A binder to this site on the phosphotyrosine protein phosphatase I domain-containing protein from Lachnospiraceae had to grip a surface made mostly of loops, where greasy side chains lay among acidic groups and exposed backbone. The chemical problem was to cover the nonpolar parts while satisfying their polar neighbours. All structures and outcomes here were computed, so each change in binding was a prediction and never a measurement.

Target sequence: MGRYRKVIFVCMDNTCRSIMAEAVMNSVNKQHMVEVESRGLVVLFPEPMNPKAVAILKNYQMKPSRESSLALQPSDVTEGTLVLTMTAYECEQAKELLGPEAEVHTIGDFAGKPGDIGEPHGGTLAEYGACYEYIDLMVKIAAEIIYRGEES

Starting binder: MSKLEIARKLISKKAEKYGAYDVQRLENILEFIDENFDEEEAAELYDLIEEELEEVEDERSFEEFIGEIELEVAEKLKRLRR

Predicted complex (target, then binder):
């Protein structure tokens, strides 16, 4: 039995960064070793995914696992859930929402490579691609750490 | 003319230079405000949107503006639901 049963990637609106992180994690989540989800901290209503994010994922033969954004709720966090946020600000907000029992880190801190993954706001497709590449690196490092726990 | 209709007209004029995705997000936020706030609270939010939108100059600042409005709306809604 591994340490983690579920990982939730969190960004602000769940239309870009956490969607990309979820897709990358799914691509390396062989044999469905953990449940993989994504959520947003501010989601007033379901919104479709950012089309630049979808285009980048399609370029890597991937697609979002959902068609619309979904808000993070405390009920999403059960025993064995790891919450990974894109930025320190999001981490603070997630901790406030979820309470002290939840395991919440920025993906940078979890991966041992501190730093925020900011929104590629209004950027070119190339900027969205650069964002994806960094998320890809960080998620793959995080997955290795998560899977070591599963092996024990 | 309602404040919602005034805000929509301003957005329509600006929309010609921004992506349809972002414009639709803002239009959905306006409808959400109309459905979830009383007239006085909604008017405050529409006034804020009109003021901030006049200062938006490019697609990056437009997306930043949308995020800021979503946060403001979420915070105001939490006050109502306590």
């Amino acid at each position: 039995m591994g340490r983690y049963r579920k990982v939730i990637f969190v960004c602000m609106d769940n239309t870009c960064r956490s969607i990309m992180a979820e897709a990358v994690m799914n691509s390396v989540n062989k044999q469905h070793m953990v449940e993989v989800e994504s959520r947003g901290l501010v989601v007033l209503f379901p919104e479709p995914m950012n089309p630049k994010a979808v285009a980048i994922l399609k370029n890597y033969q991937m697609k979002p696992s959902r068609e619309s954004s979904l808000a993070l709720q405390p009920s999403d966090v059960t025993e064995g859930t790891l919450v990974l946020t894109m930025t320190a600000y999001e981490c603070e907000q997630a901790k406030e929402l979820l309470g002290p029992e939840a395991e919440v880190h920025t993906i940078g801190d979890f991966a041992g490579k501190p730093g925020d993954i900011g929104e590629p706001h209004g950027g070119t497709l190339a900027e969205y691609g650069a964002c994806y590449e960094y998320i890809d690196l960080m998620v793959k490092i995080a997955a290795e750490i998560i899977y070591r726990g599963e092996e024990s | 003319m309602s404040k919602l209709e005034i805000a929509r007209k301003l957005i329509s004029k600006k929309a010609e230079k921004y992506g349809a995705y972002d414009v639709q997000r803002l239009e959905n936020i306006l409808e959400f405000i109309d459905e979830n706030f009383d007239e006085e609270e909604a008017a405050e939010l529409y006034d804020l949107i009109e003021e901030e939108l006049e200062e938006v100059e490019d697609e990056r600042s437009f997306e930043e503006f949308i995020g800021e409005i979503e946060l403001e709306v979420a915070e105001k809604l939490k006050r109502l639901r306590r």

The 82-residue minibinder used its second helix to face the target's Asp13 and the stretch from Leu44 to Pro51. Its fourth helix ran from the target's His121 loop toward Leu44. Each mutant was built on, and compared with, the best design so far, the incumbent.

## Mutant 1: positions 25 and 28

R25H with N28R was predicted to be severely damaging. In helix 2, Arg25 had formed a salt bridge with the target's Asp13; the shorter, largely neutral histidine lay against the target's Phe45 and Glu47 instead. Arg28 kept Asn28's contact with Phe45 and paired with Glu47. The new bridge may have been a poor substitute for the old, although the two changes could not be separated.

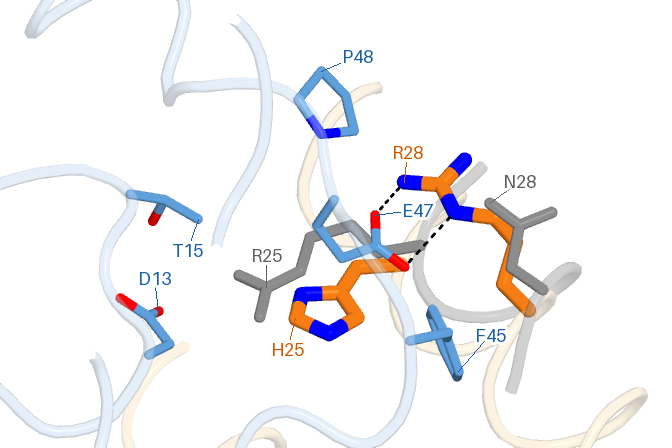
R25H and N28R near the target's Asp13, Phe45 and Glu47, with old side chains gray, new ones orange and target residues blue. These views use one predicted model apiece and draw its polar contacts as dashes; only those that persist from model to model count as bonds in the text.

## Mutant 2: position 71

The L71P mutant was predicted to bind far worse. Leu71 had only grazed the target's Val42, and the mutant could not be placed reliably on the target. Proline lacks a backbone amide hydrogen, so it probably disrupted helix 4.

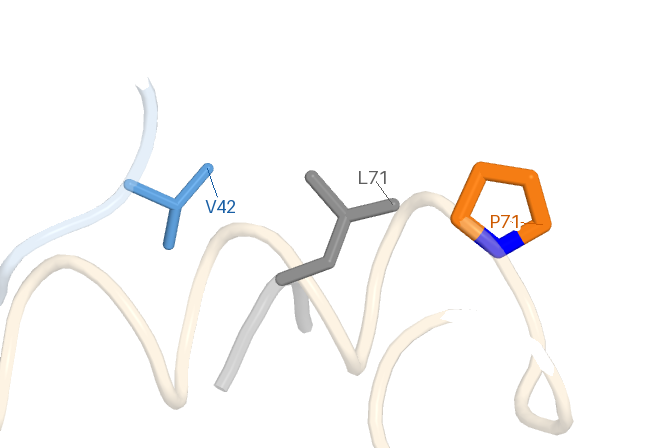
L71P overlaid on the earlier design's pose, beside the target's Val42.

## Mutant 3: positions 52 and 63

Together, E52K and E63S were predicted to be advantageous, and this mutant became the incumbent. Binder position 52, in helix 3, made no lasting target contact either way. In helix 4, Glu63 had rested on the target's His121 and Gly122, hydrogen bonding to the Gly122 backbone and Tyr128. Ser63 lay against His121 and hydrogen bonded to it instead. A small neutral group may have been cheaper to bury than a carboxylate, but both changes also made the binder less negative.

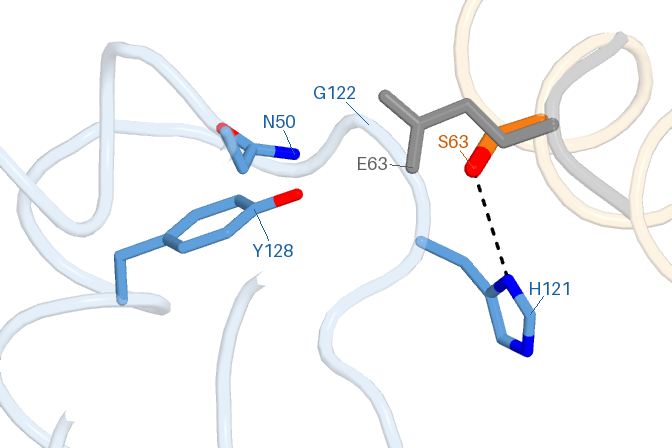
E63S with the target's Asn50, His121, Gly122 and Tyr128.

## Mutant 4: position 21

Y21S was predicted to be highly damaging. Tyr21, in helix 2, had covered the target's Pro48, Met49, Asn50 and Pro51 and hydrogen bonded to the Pro48 backbone. Serine merely brushed Pro51, apparently too short to put its hydroxyl to the same use. A salt bridge from binder Glu59 to the target's own Lys52 also disappeared.

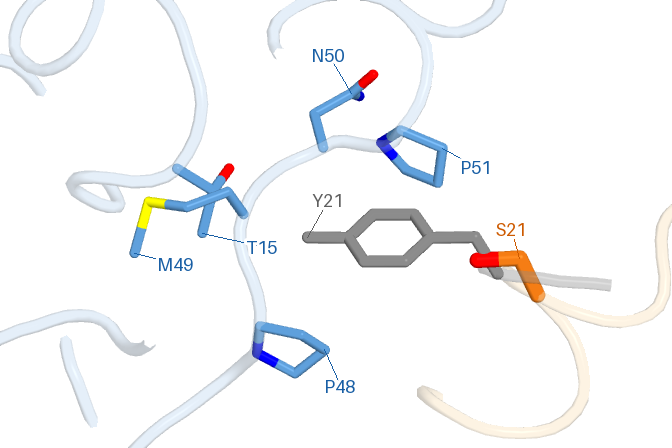
Y21S beside the target's Thr15 and Pro48 to Pro51.

## Mutant 5: positions 10 and 63

With L10F and S63D, the binder was predicted to bind worse. Neither residue at position 10, in helix 1, steadily touched the target. Asp63 still met the target's His121 but exchanged serine's hydrogen bond there for one to the Gly122 backbone. Returning an acid to this loop may have been costly, though Phe10 could have affected the fold.

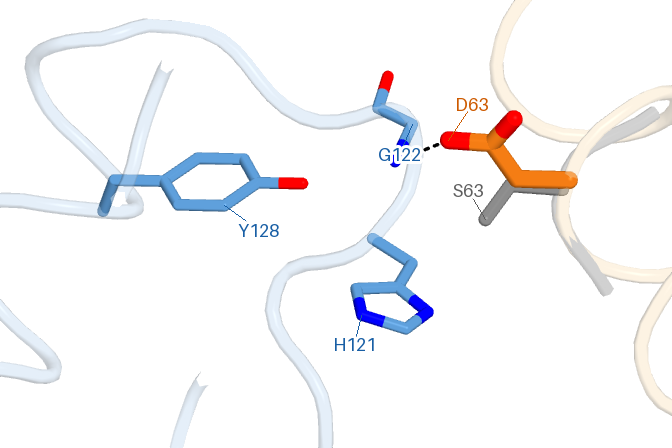
S63D with the target's His121, Gly122 and Tyr128.

## Mutant 6: positions 21 and 64

Y21W plus E64N was predicted to be tolerated, leaving the incumbent in place. Tryptophan kept the hydrogen bond to the target's Pro48 backbone, covered Met49 to Pro51 and reached Thr15. An aromatic ring bearing a donor thus seemed able to do tyrosine's job. In helix 4, Asn64 lost Glu64's contact with the target's His121, and the Glu59 bridge was absent, so opposing effects may have cancelled.

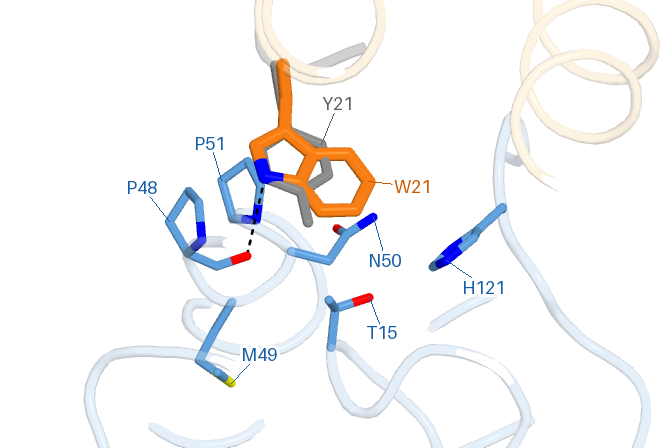
Y21W with the target's Thr15, Pro48 to Pro51 and His121.

## Mutant 7: position 21

The single change Y21M was predicted to bind much worse. Methionine retained only the target's Pro51 from tyrosine's footprint, and the Glu59 bridge was lost. With neither a flat ring nor a donor for the Pro48 backbone, a greasy chain appeared insufficient.

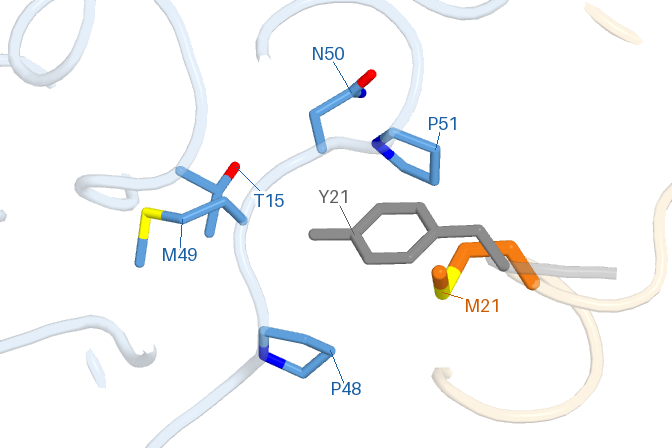
Y21M beside the target's Thr15 and Pro48 to Pro51.

## Mutant 8: positions 21 and 59

Combining Y21K and E59L was predicted to be very damaging. Lys21 scarcely reached the target's Pro51 and made no bond to Pro48. Leu59, in helix 4, gave up the bridge to the target's Lys52 for a glancing contact with Gly122, and binder Arg25 lost its pairing with Asp13. The missing ring was a likely cause, but was not isolated here.

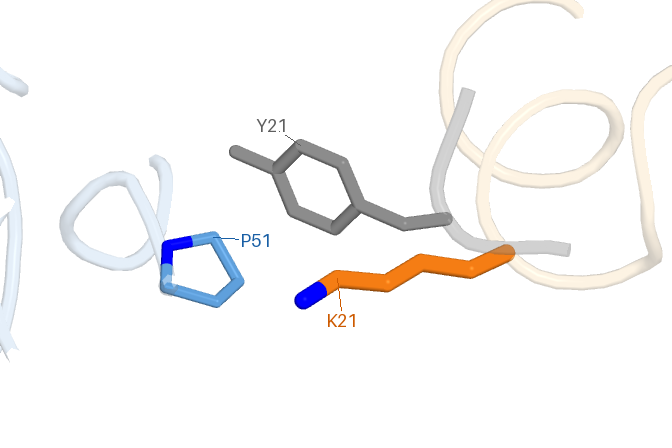
Y21K near the target's Pro51, with the old binder overlaid on the new pose.

## Mutant 9: positions 29 and 73

The mutant carrying I29V and V73E was predicted to bind worse. Ile29, in helix 2, had sat against the target's Phe45, which the shorter valine hardly reached. In helix 4, Glu73 touched the target's Leu44 as Val73 had, but brought charge to a nonpolar surface. The binder also shifted, and either change could have loosened its hold on this greasy patch.

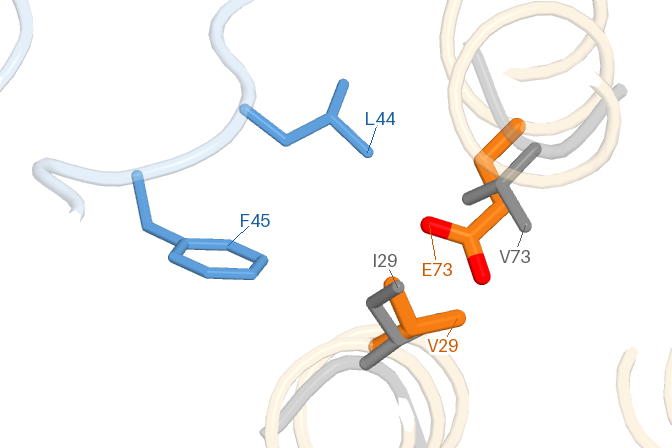
I29V and V73E against the target's Leu44 and Phe45.

## Mutant 10: positions 21 and 28

For Y21I with N28M, binding was predicted to be far worse. Isoleucine contacted only the target's Pro51, losing the Pro48 hydrogen bond, and the Glu59 bridge went too. Met28 lay on the target's Phe45 just as asparagine had, which pointed to position 21 as the likelier cause.

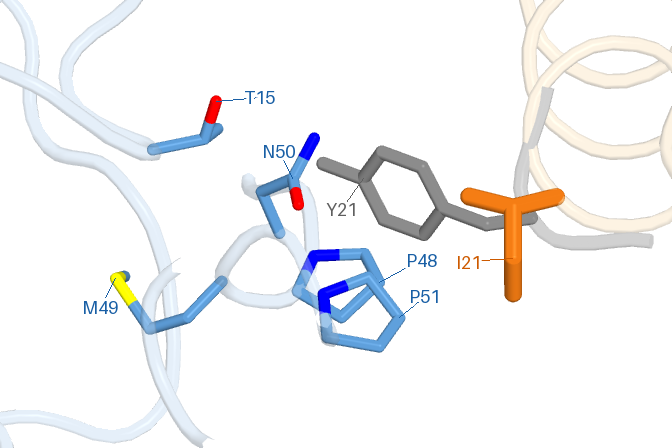
Y21I beside the target's Thr15 and Pro48 to Pro51.

## Mutant 11: positions 21 and 71

Y21I paired with L71Y was predicted to be strongly damaging. Ile21 again held only the target's Pro51, and the Glu59 bridge was missing. Tyr71, like leucine, just skimmed the target's Val42 and Tyr89, so a ring there apparently offered no compensation.

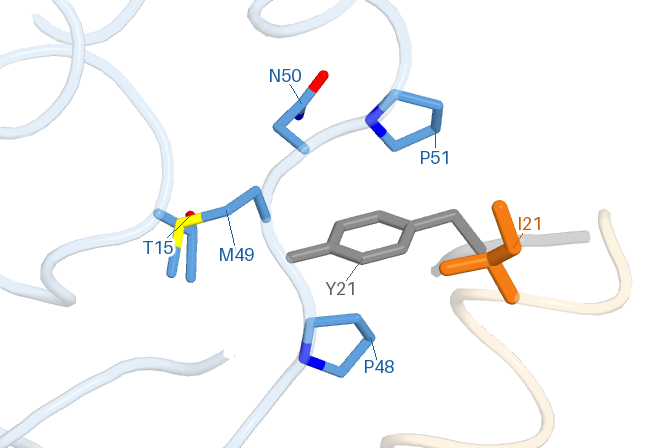
Y21I with the target's Thr15 and Pro48 to Pro51.

## Mutant 12: positions 47 and 64

D47N and E64I gave a mutant predicted to bind better, and both were carried forward. Binder position 47, in helix 3, had no stable target contact before or after. Ile64 lay against the target's His121 as glutamate had, plausibly giving the ring a better nonpolar partner, though each change also removed a negative charge. The Glu59 bridge was lost here too, suggesting that it was dispensable.

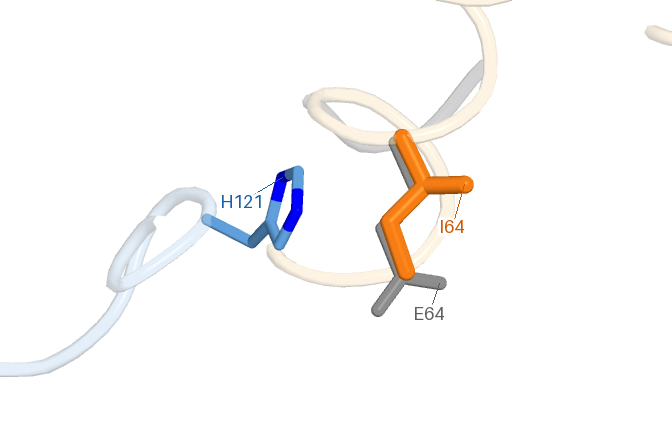
E64I against the target's His121.

## Mutant 13: positions 63 and 64

S63E alongside I64K was predicted to be damaging. Glu63 regained its hydrogen bonds to the target's Gly122 backbone and Tyr128. However, Lys64 gave up isoleucine's contact with His121, and binder Arg60 lost a hydrogen bond to the target's Pro120 backbone. The restored bonds seemingly could not pay for those losses and the added charged groups.

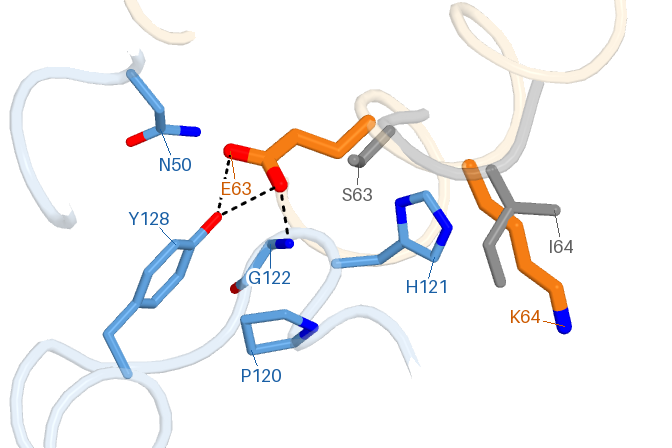
S63E and I64K with the target's Asn50, Pro120 to Gly122 and Tyr128.

## Mutant 14: position 67

G67S was predicted to be tolerated without a clear gain, and was not kept. Gly67, in helix 4, had made no persistent contact, and serine only just reached the target's His121, probably too lightly to matter.

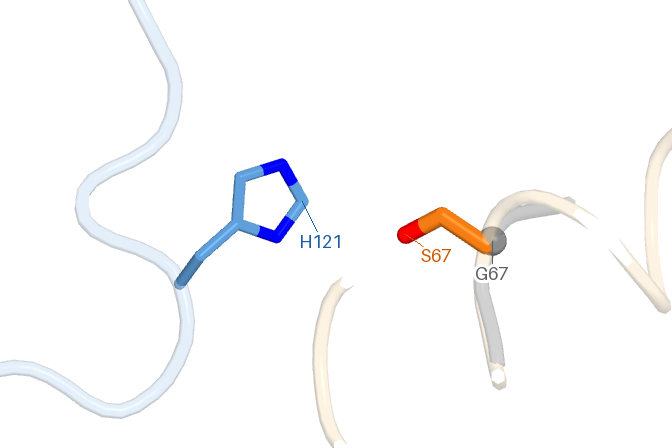
G67S near the target's His121.

## Mutant 15: position 70

On its own, E70A was predicted to be advantageous and gave the new incumbent. Glu70, in helix 4, had leaned on the target's Leu44 while holding its carboxylate close to the target's Asp13 and Glu47. Alanine only brushed Val42 and Leu44. Since contact diminished, the gain most likely came from relieving repulsion between like charges.

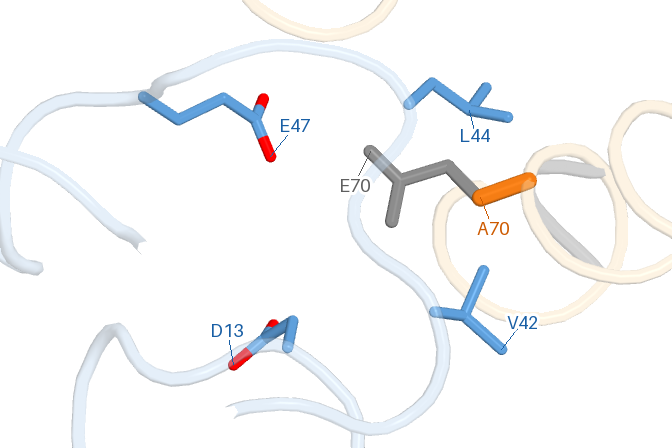
E70A among the target's Asp13, Val42, Leu44 and Glu47.

## Mutant 16: positions 67 and 75

Adding G67S and E75K was predicted to leave binding about the same, and neither was kept. Ser67 again grazed the target's His121, while position 75, in helix 4, stayed out of steady contact. Making the binder less negative therefore did not appear to help everywhere.

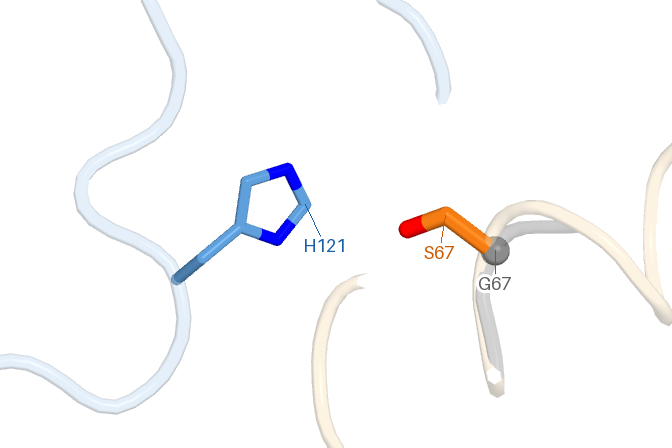
G67S beside the target's His121.

## Mutant 17: position 21

Y21K alone was predicted to bind far worse. Lysine touched the target's Pro51 but lost Pro48, Met49 and Asn50. Although its amine could donate hydrogen bonds, it made none to the Pro48 backbone, suggesting that the donor needed a rigid ring to position it.

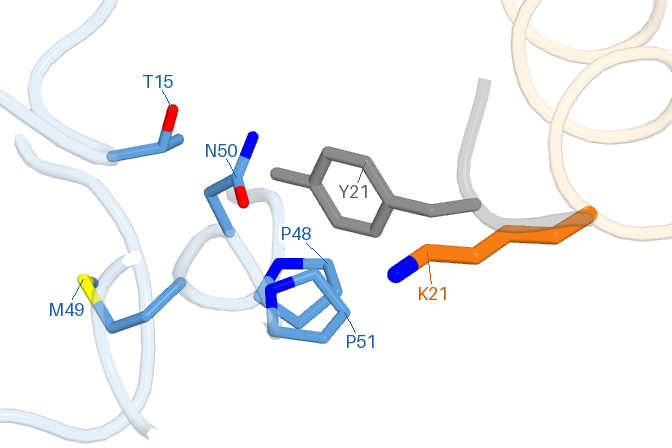
Y21K beside the target's Thr15 and Pro48 to Pro51.

## What the target asked of a binder

The best design was mutant 15, carrying D47N, E52K, E63S, E64I and E70A. It had a confidently modelled interface and was predicted to bind far better than the starting binder.

Final binder: MSKLEIARKLISKKAEKYGAYDVQRLENILEFIDENFDEEEAAELYNLIEEKLEEVEDERSFSIFIGEIALEVAEKLKRLRR

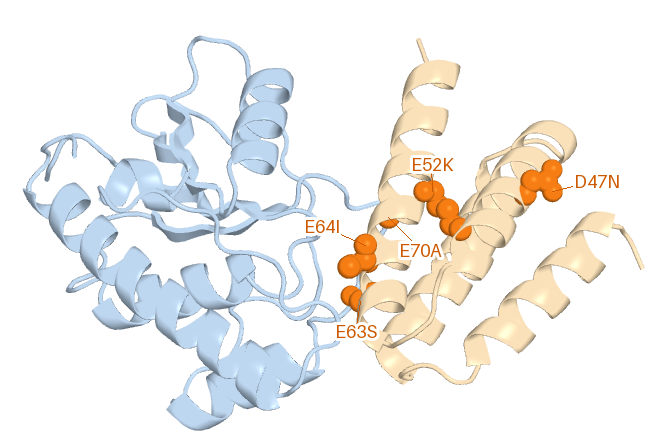
The final complex, with the target pale blue, the binder pale orange and side chains differing from the start as orange spheres.

The predictions favored, above all, an aromatic donor at binder position 21 to cover the target's Pro48 to Pro51 and bond to its backbone. Tyrosine served, as apparently did tryptophan, whereas small, aliphatic or charged replacements fared badly. For the target's acidic Asp13 and Glu47, they favored a small neutral residue at binder position 70 and, less certainly, Arg25, which finally bridged both.

The target's Leu44 and Phe45 were covered by binder Ile29, Phe32 and Val73, with Asn28 alongside, although Phe32 was never varied. At the target's His121, paired changes pointed to a small polar residue at 63 and a nonpolar one at 64, while the untested binder Arg60 engaged the target's Pro120 and Glu127. The predictions argued against acids at binder positions 63 and 70, proline within helix 4 and, more tentatively, thinning or charging the nonpolar cover over the target's Leu44 and Phe45.